User: What chemical problem does a minibinder face at this site on a LacI family DNA-binding transcriptional regulator from Pseudonocardiaceae?

Target: MVPTIRTDHTRPVAEVLGHLLDLGHRRIARVSGPTPLLHTQARTAALLEGCTAASIKPTIVEGDYSEEAGAKLTAALLRQPEPPTAILYDNDVMAVAGLAAAAELDIAVPDQLSLVAWDDSTLCRLASPALTTMSVDVHEFGLTVAESVLERIDGVPVTPRWSPTARYIPRGTTAPPPIQASSTRGPR

Starting binder: KKKRKELIAETLNMSRDFIDLLGVDKDRLIALLQPVLDNADDDDSREDIIDKFADVIDEFRNR

Predicted complex (target, then binder):
């Protein structure tokens, strides 16, 4: 069956990438969700397309949405010889864990490292600094689903619809990259 | 009543990539949504039913 409620993964990825490029970031990493998931694949394709257009290559590592993956993969990225200056996380839990991992490594957010969470939750608002997010209007999604359910109850053809597009919400975890963004020498 | 649970499930399956993205337990969400449709009065407008339905999804995801 063809999905009657579709999601655009391309525009939100292009939006967040555009913001990071406008800030001056060029070493961008992503901690993704599991690669068998369709939305993980769609976000990867969109990120690679946007990065290719900007003449950069992102570092993408596969997570599993867990706190443990967020912490471990963030630490591994930050220990590379040329660490990223910005990390995108495919969910809020991994991003919050990444923020904590950066703090344990004495890496200042946002001054030395920018972080963006996908999904705006209470965790993101309560984080310190509060996390910059890509936010989806879940109530609007609920309206969309309700309309489709009522069409099915009424026995009428179901209208093709789009789920809400995630939007960039800047908070305290994004800033321009540090002067030392192209160096592997250890700033703190 | 029986058909309504199935219609909710079919609709959520047609948005599966977005449901997976939100990390929502689909079976639990269906269980919360079915009473909205089952308890609707003849006096409830279409818009009232839609608003209640959306409120359940919003509260379920944001709790």
């Amino acid at each position: 069956m063809v999905p009657t409620i579709r999601t655009d993964h391309t525009r939100p990825v292009a939006e967040v990438l555009g913001h990071l490029l406008d800030l001056g970031h060029r070493r961008i990493a992503r901690v993704s969700g599991p690669t068998p998931l369709l939305h993980t694949q769609a976000r990867t394709a969109a990120l690679l397309e946007g990065c290719t257009a900007a003449s950069i290559k992102p570092t993408i590592v596969e997570g599993d949405y867990s706190e443990e993956a967020g912490a471990k993969l963030t630490a591994a990225l930050l220990r590379q010889p040329e660490p990223p200056t910005a990390i995108l996380y495919d969910n809020d839990v991994m991003a919050v864990a990444g923020l904590a991992a950066a703090a344990e490594l004495d890496i200042a957010v946002p001054d030395q490292l920018s972080l963006v969470a996908w999904d705006d939750s209470t965790l993101c608002r309560l984080a310190s600094p509060a996390l910059t997010t890509m936010s989806v209007d879940v109530h609007e999604f609920g309206l969309t689903v309700a309309e489709s359910v009522l069409e099915r109850i009424d026995g009428v053809p179901v209208t093709p619809r789009w789920s809400p597009t995630a939007r960039y919400i800047p908070r305290g975890t994004t800033a321009p990259p540090p002067i030392q963004a192209s160096s592997t020498r250890g700033p703190r | 009543k029986k058909k309504r649970k199935e219609l909710i499930a079919e609709t959520l399956n047609m948005s599966r990539d977005f449901i997976d993205l939100l990390g929502v337990d689909k079976d639990r969400l269906i269980a919360l949504l079915q009473p909205v449709l089952d308890n609707a009065d003849d006096d409830d407008s279409r818009e009232d039913i839609i608003d209640k339905f959306a409120d359940v999804i919003d509260e379920f995801r944001n709790r």

Model: A largely nonpolar helix face lies beside loops bearing polar and charged groups. The binder has to cover the greasy surface while compensating polar groups for the water they lose. All structures and binding outcomes here come from computation rather than experiment.

User: Each step modifies the parent sequence, the best design so far. Binder Gly23 sits in a loop with no steady target contact. Suppose G23Q were present. Would predicted binding be poorer?

Model: No, far better, so Gln23 is carried forward. It rests against target Tyr65, probably reaching surface that glycine, lacking a side chain, cannot.

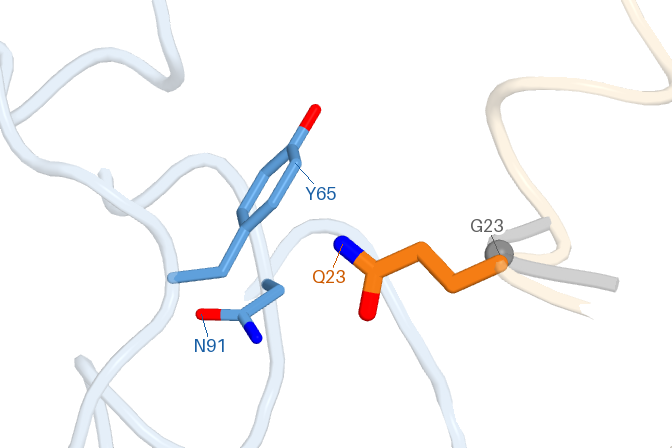
G23Q near target Tyr65 and Asn91, with the old side chain gray, the new one orange and target residues blue. Dashes in these pictures mark polar contacts in a single prediction; the text counts only contacts that most of the models share.

User: Phe18, in the binder's first helix, touches target Thr7, Val136, Phe141, Ser163 and Pro164. Would F18I disrupt binding?

Model: Yes, severely, in the prediction. Ile18 retains only target Phe141, and binder Met14 loses a backbone hydrogen bond to target Ile5. A shorter, branched side chain apparently cannot span this pocket.

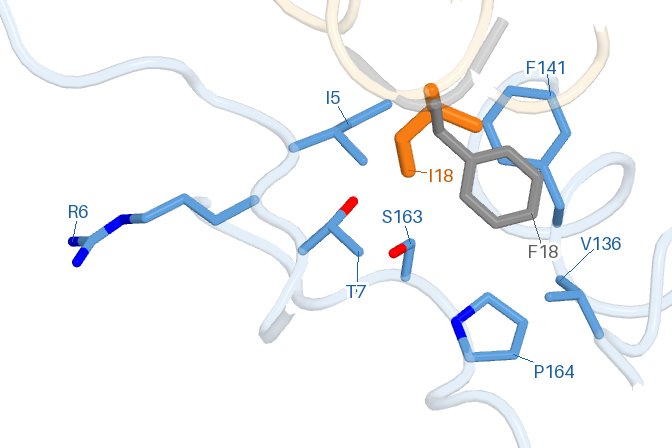
F18I with target Thr7, Val136, Phe141, Ser163 and Pro164.

User: In that helix, Met14 touches target Met1, Pro3 and Thr4 and makes backbone hydrogen bonds with Thr4 and Ile5. Binder Ser15 meets target Ile5 and Phe141. Is M14F with S15K a predicted improvement?

Model: No, a large step backward, with no reliable binding arrangement. A rigid ring or a long, charged side chain might crowd this region, but their effects cannot be separated.

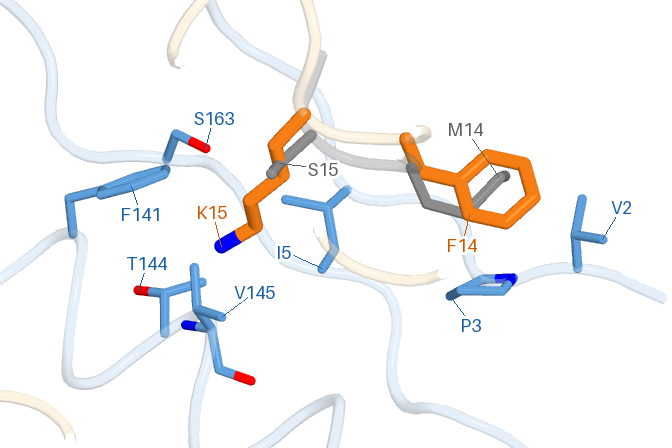
M14F and S15K near target Pro3, Ile5 and Phe141.

User: Binder Asp17 hydrogen-bonds to target His9, while Ile50, in the binder's third helix, contacts target Leu143, Ala146, Glu147 and Leu150. Suppose D17G and I50L were present. Would predicted binding be poorer?

Model: Yes, much poorer, and the placement becomes uncertain. Glycine gives up the side-chain hydrogen bond and may loosen the helix, while leucine alters the packing shape. Either could be responsible.

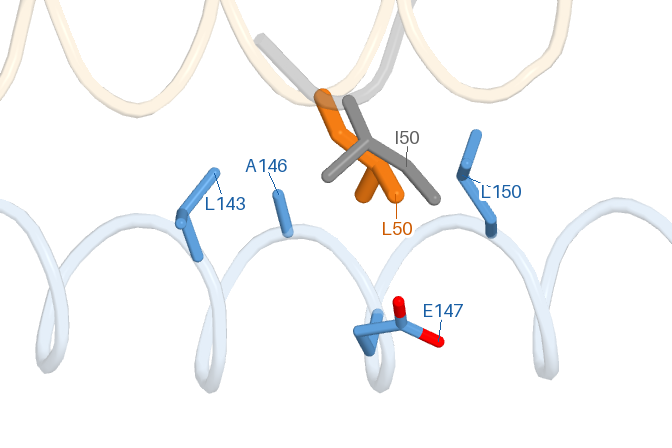
I50L beside target Leu143, Ala146, Glu147 and Leu150.

User: Binder Asp17 still meets target His9, and binder Asp58 lies against target His139. Would D17E with D58N disrupt binding?

Model: Yes, a large loss is predicted, with no dependable pose. One replacement lengthens an acid and the other removes a charge. Both unfavorable pairs alter Asp17, which casts suspicion on that position without isolating it.

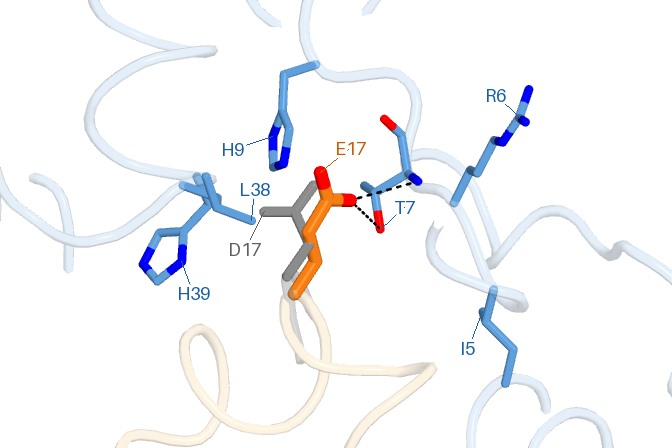
D17E near target Thr7, His9, Leu38 and His39.

User: Binder Thr11 touches target Val145, Ser148 and Val149 and hydrogen-bonds to Arg152. In the binder's third helix, Arg61 contacts target Val138 and forms a salt bridge with Asp119. Does T11V with R61Y improve on the parent sequence?

Model: Yes, it is a predicted improvement, and both are kept. Val11 and Tyr61 preserve the packing but give up the hydrogen bond and salt bridge. Binder Met14 also trades target Met1 and Pro3 for Val158. Less polar side chains may suit the target's valines, though neither replacement can take sole credit.

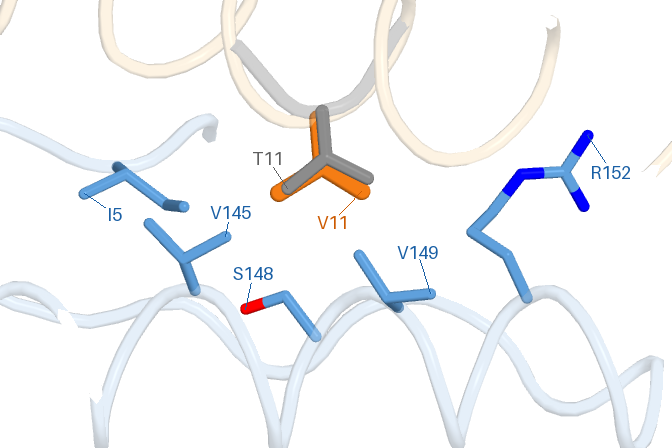
T11V with target Val145, Ser148, Val149 and Arg152.

User: Binder Tyr61 now leans on target Val138. Suppose Y61F were present. Would predicted binding be poorer?

Model: Yes, poorer. Phe61 still touches Val138, but binder Leu21 loses target His9, and binder Leu22 loses target Val138 and Phe141. The tyrosine hydroxyl seems useful, although no direct hydrogen bond explains why.

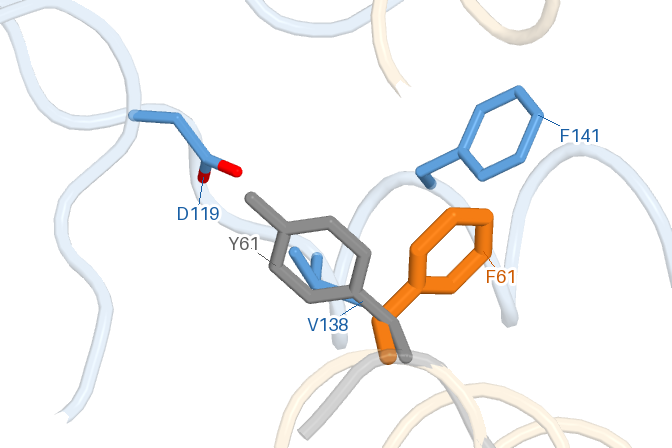
Y61F near target Asp119, Val138 and Phe141.

User: Ile57, in the binder's third helix, covers target Gly142 and Val145. Would I57W disrupt binding?

Model: Yes, modelled binding weakens. Trp57 adds target Val138 and Phe141, including a hydrogen bond to the Val138 backbone, and binder Asp58 gains one to target His139. However, binder Ala54 loses target His139 and Gly142, and binder Asp55 loses its hydrogen bond to His139. The bulky ring probably props the helices apart.

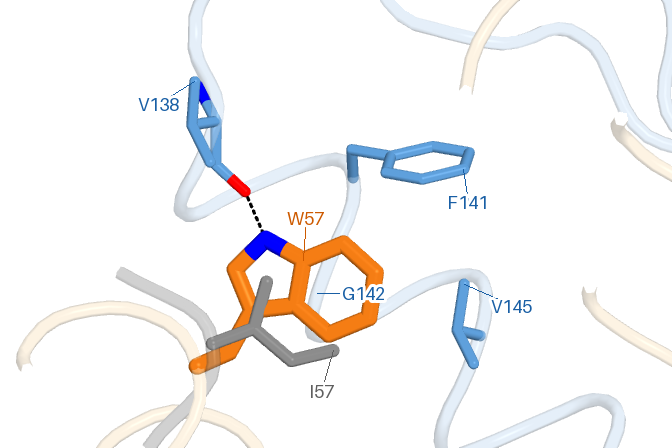
I57W with target Val138, Phe141, Gly142 and Val145.

User: Binder Ser15 sits against target Ile5 and Phe141. Is S15A a predicted improvement?

Model: No, a step backward. Ala15 only grazes target Val149, and the first helix appears to shift, breaking the salt bridge from binder Glu10 to target Arg152. Serine may help position that helix, though the contacts do not show how.

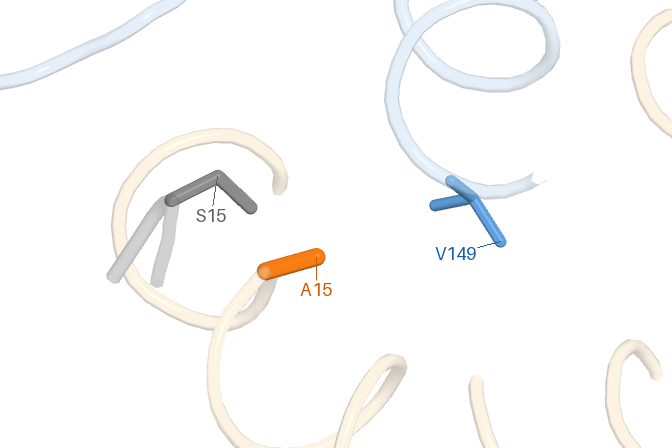
S15A near target Val149, with the old binder laid onto the new pose.

User: Leu21, late in the binder's first helix, touches target His9 and His39. Suppose L21Q were present. Would predicted binding be poorer?

Model: No, better, and Gln21 joins the parent sequence. It keeps target His39 and hydrogen-bonds to Arg43, so an amide likely suits this polar patch better than a hydrocarbon. Nearby, binder Asp17 moves its side-chain hydrogen bond from target His9 to Thr7, and binder Arg16 reaches target Leu38.

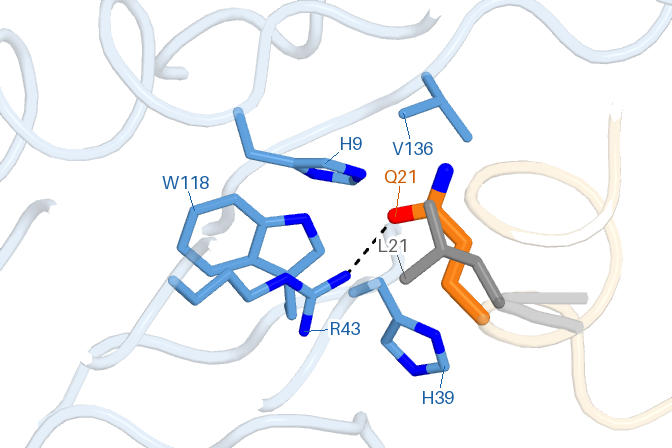
L21Q near target His9, His39 and Arg43.

User: Ala54, in the binder's third helix, nestles against target His139, Gly142 and Leu143. Would A54M disrupt binding?

Model: Yes, the predicted loss is large, and no convincing complex emerges. The helices approach closely here, probably leaving no room for methionine.

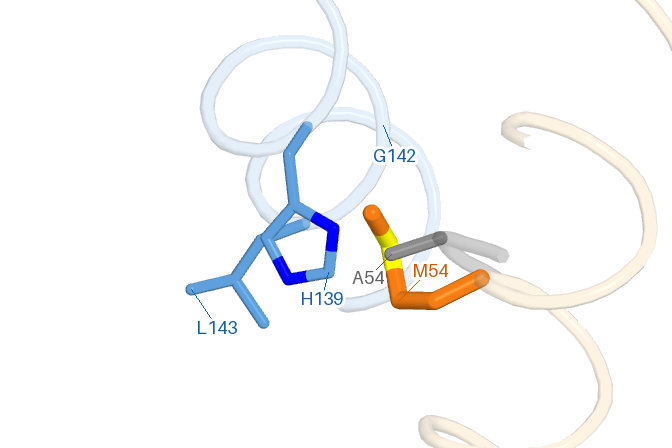
A54M with target His139, Gly142 and Leu143.

User: Binder Asp20 just brushes target Leu37 and His39, while binder Asp55 hydrogen-bonds to target His139. Does D20I with D55S improve on the parent sequence?

Model: No, it is predicted to be far worse. Ile20 settles against target Leu37 and His39, but Ser55 hardly reaches His139. Binder Gln23 also loses contact with target Asn91 and a hydrogen bond to Asp119, both present in the parent sequence. These losses may outweigh the new packing, but blame cannot be assigned to one replacement.

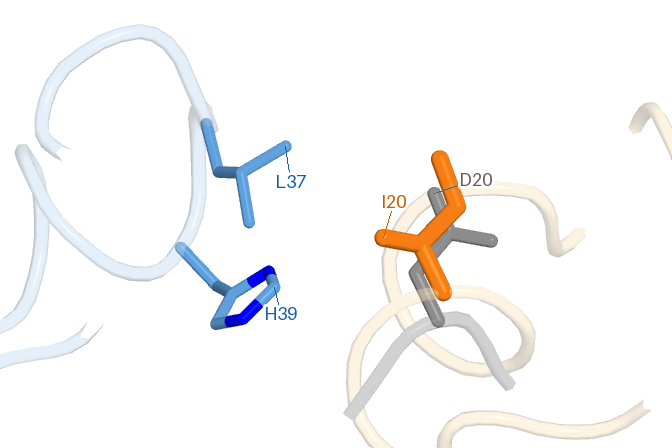
D20I beside target Leu37 and His39.

User: Phe53, in the binder's third helix, lies on target Val145, Ala146 and Val149. Suppose F53Y were present. Would predicted binding be poorer?

Model: Yes, far poorer, with no trustworthy placement. The added hydroxyl probably meets a tight, nonpolar surface that offers neither space nor a hydrogen-bond partner.

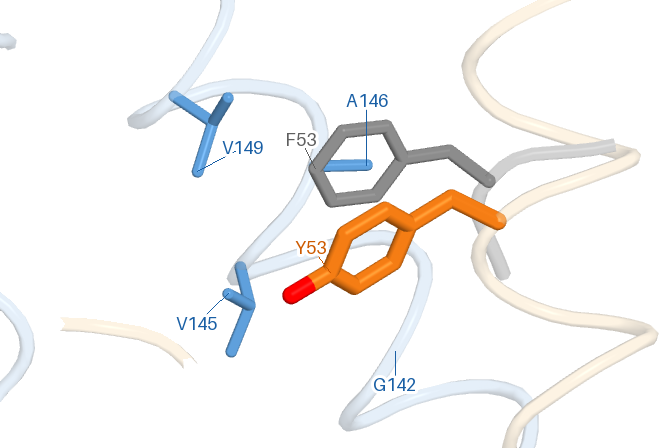
F53Y with target Gly142, Val145, Ala146 and Val149.

User: Binder Phe18 currently contacts target Val136, Phe141, Ser163 and Pro164. Would F18V disrupt binding?

Model: Yes, modelled binding drops sharply. Val18 reaches only target Phe141, and binder Asp17 loses its hydrogen bond to target Thr7. Valine likely leaves much of the pocket empty.

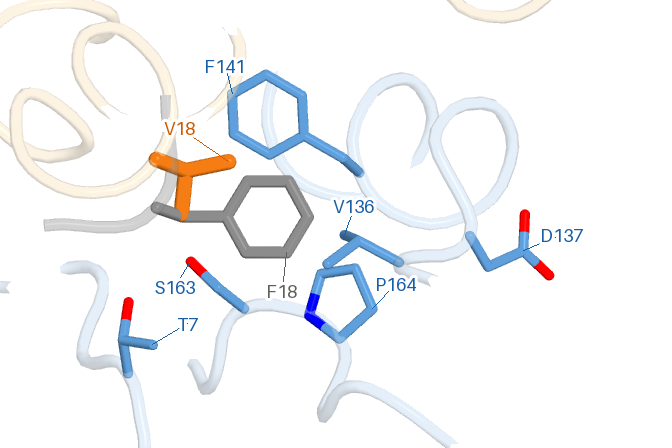
F18V with target Val136, Phe141, Ser163 and Pro164.

User: Binder Phe18 has those same partners, in a parent sequence that has gained Val11, Gln21 and Tyr61 since isoleucine was tried. Is F18I a predicted improvement here?

Model: No, a large step backward again. Ile18 touches target Phe141 and Ser163 but misses Val136 and Pro164. Every replacement at this position suggests that the pocket needs the reach of a broad, flat ring.

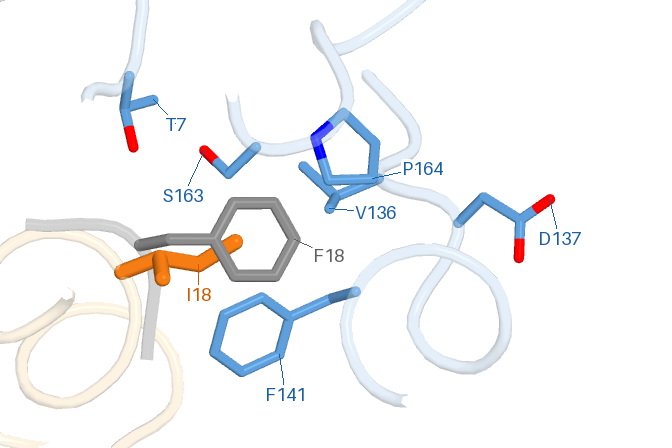
F18I near target Val136, Phe141, Ser163 and Pro164.

User: Which design comes out best overall?

Model: The one carrying T11V, L21Q, G23Q and R61Y. It is predicted to bind far better than the start, and its modelled interface is confident.

Final binder: KKKRKELIAEVLNMSRDFIDQLQVDKDRLIALLQPVLDNADDDDSREDIIDKFADVIDEFYNR

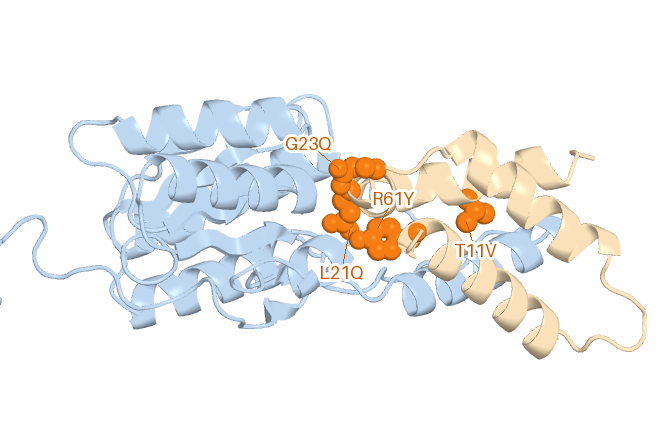
The final complex, with the target pale blue, the binder pale orange and side chains that differ from the start as orange spheres.

User: What does this target want from a binder?

Model: The predictions favor a closely fitted nonpolar core. Binder Phe18 fills the pocket around target Phe141, while binder Val11, Ile50, Phe53 and Ile57 cover the target helix from Gly142 to Leu150. Binder Ala54 supplies a small side chain where the helices meet.

Around that core, they favor well-placed polar groups on the binder: serine at 15, Gln21 toward target Arg43, Gln23 toward target Tyr65, Asn91 and Asp119, and tyrosine over phenylalanine at 61. The binder's aspartates at 17, 55 and 58 seem worth keeping, although they are only tested in paired replacements.

The predictions disfavor smaller branched side chains at binder position 18, a hydroxyl on the ring at 53, and extra bulk at 54 or 57. A new contact is of little use if it costs neighboring residues their fit.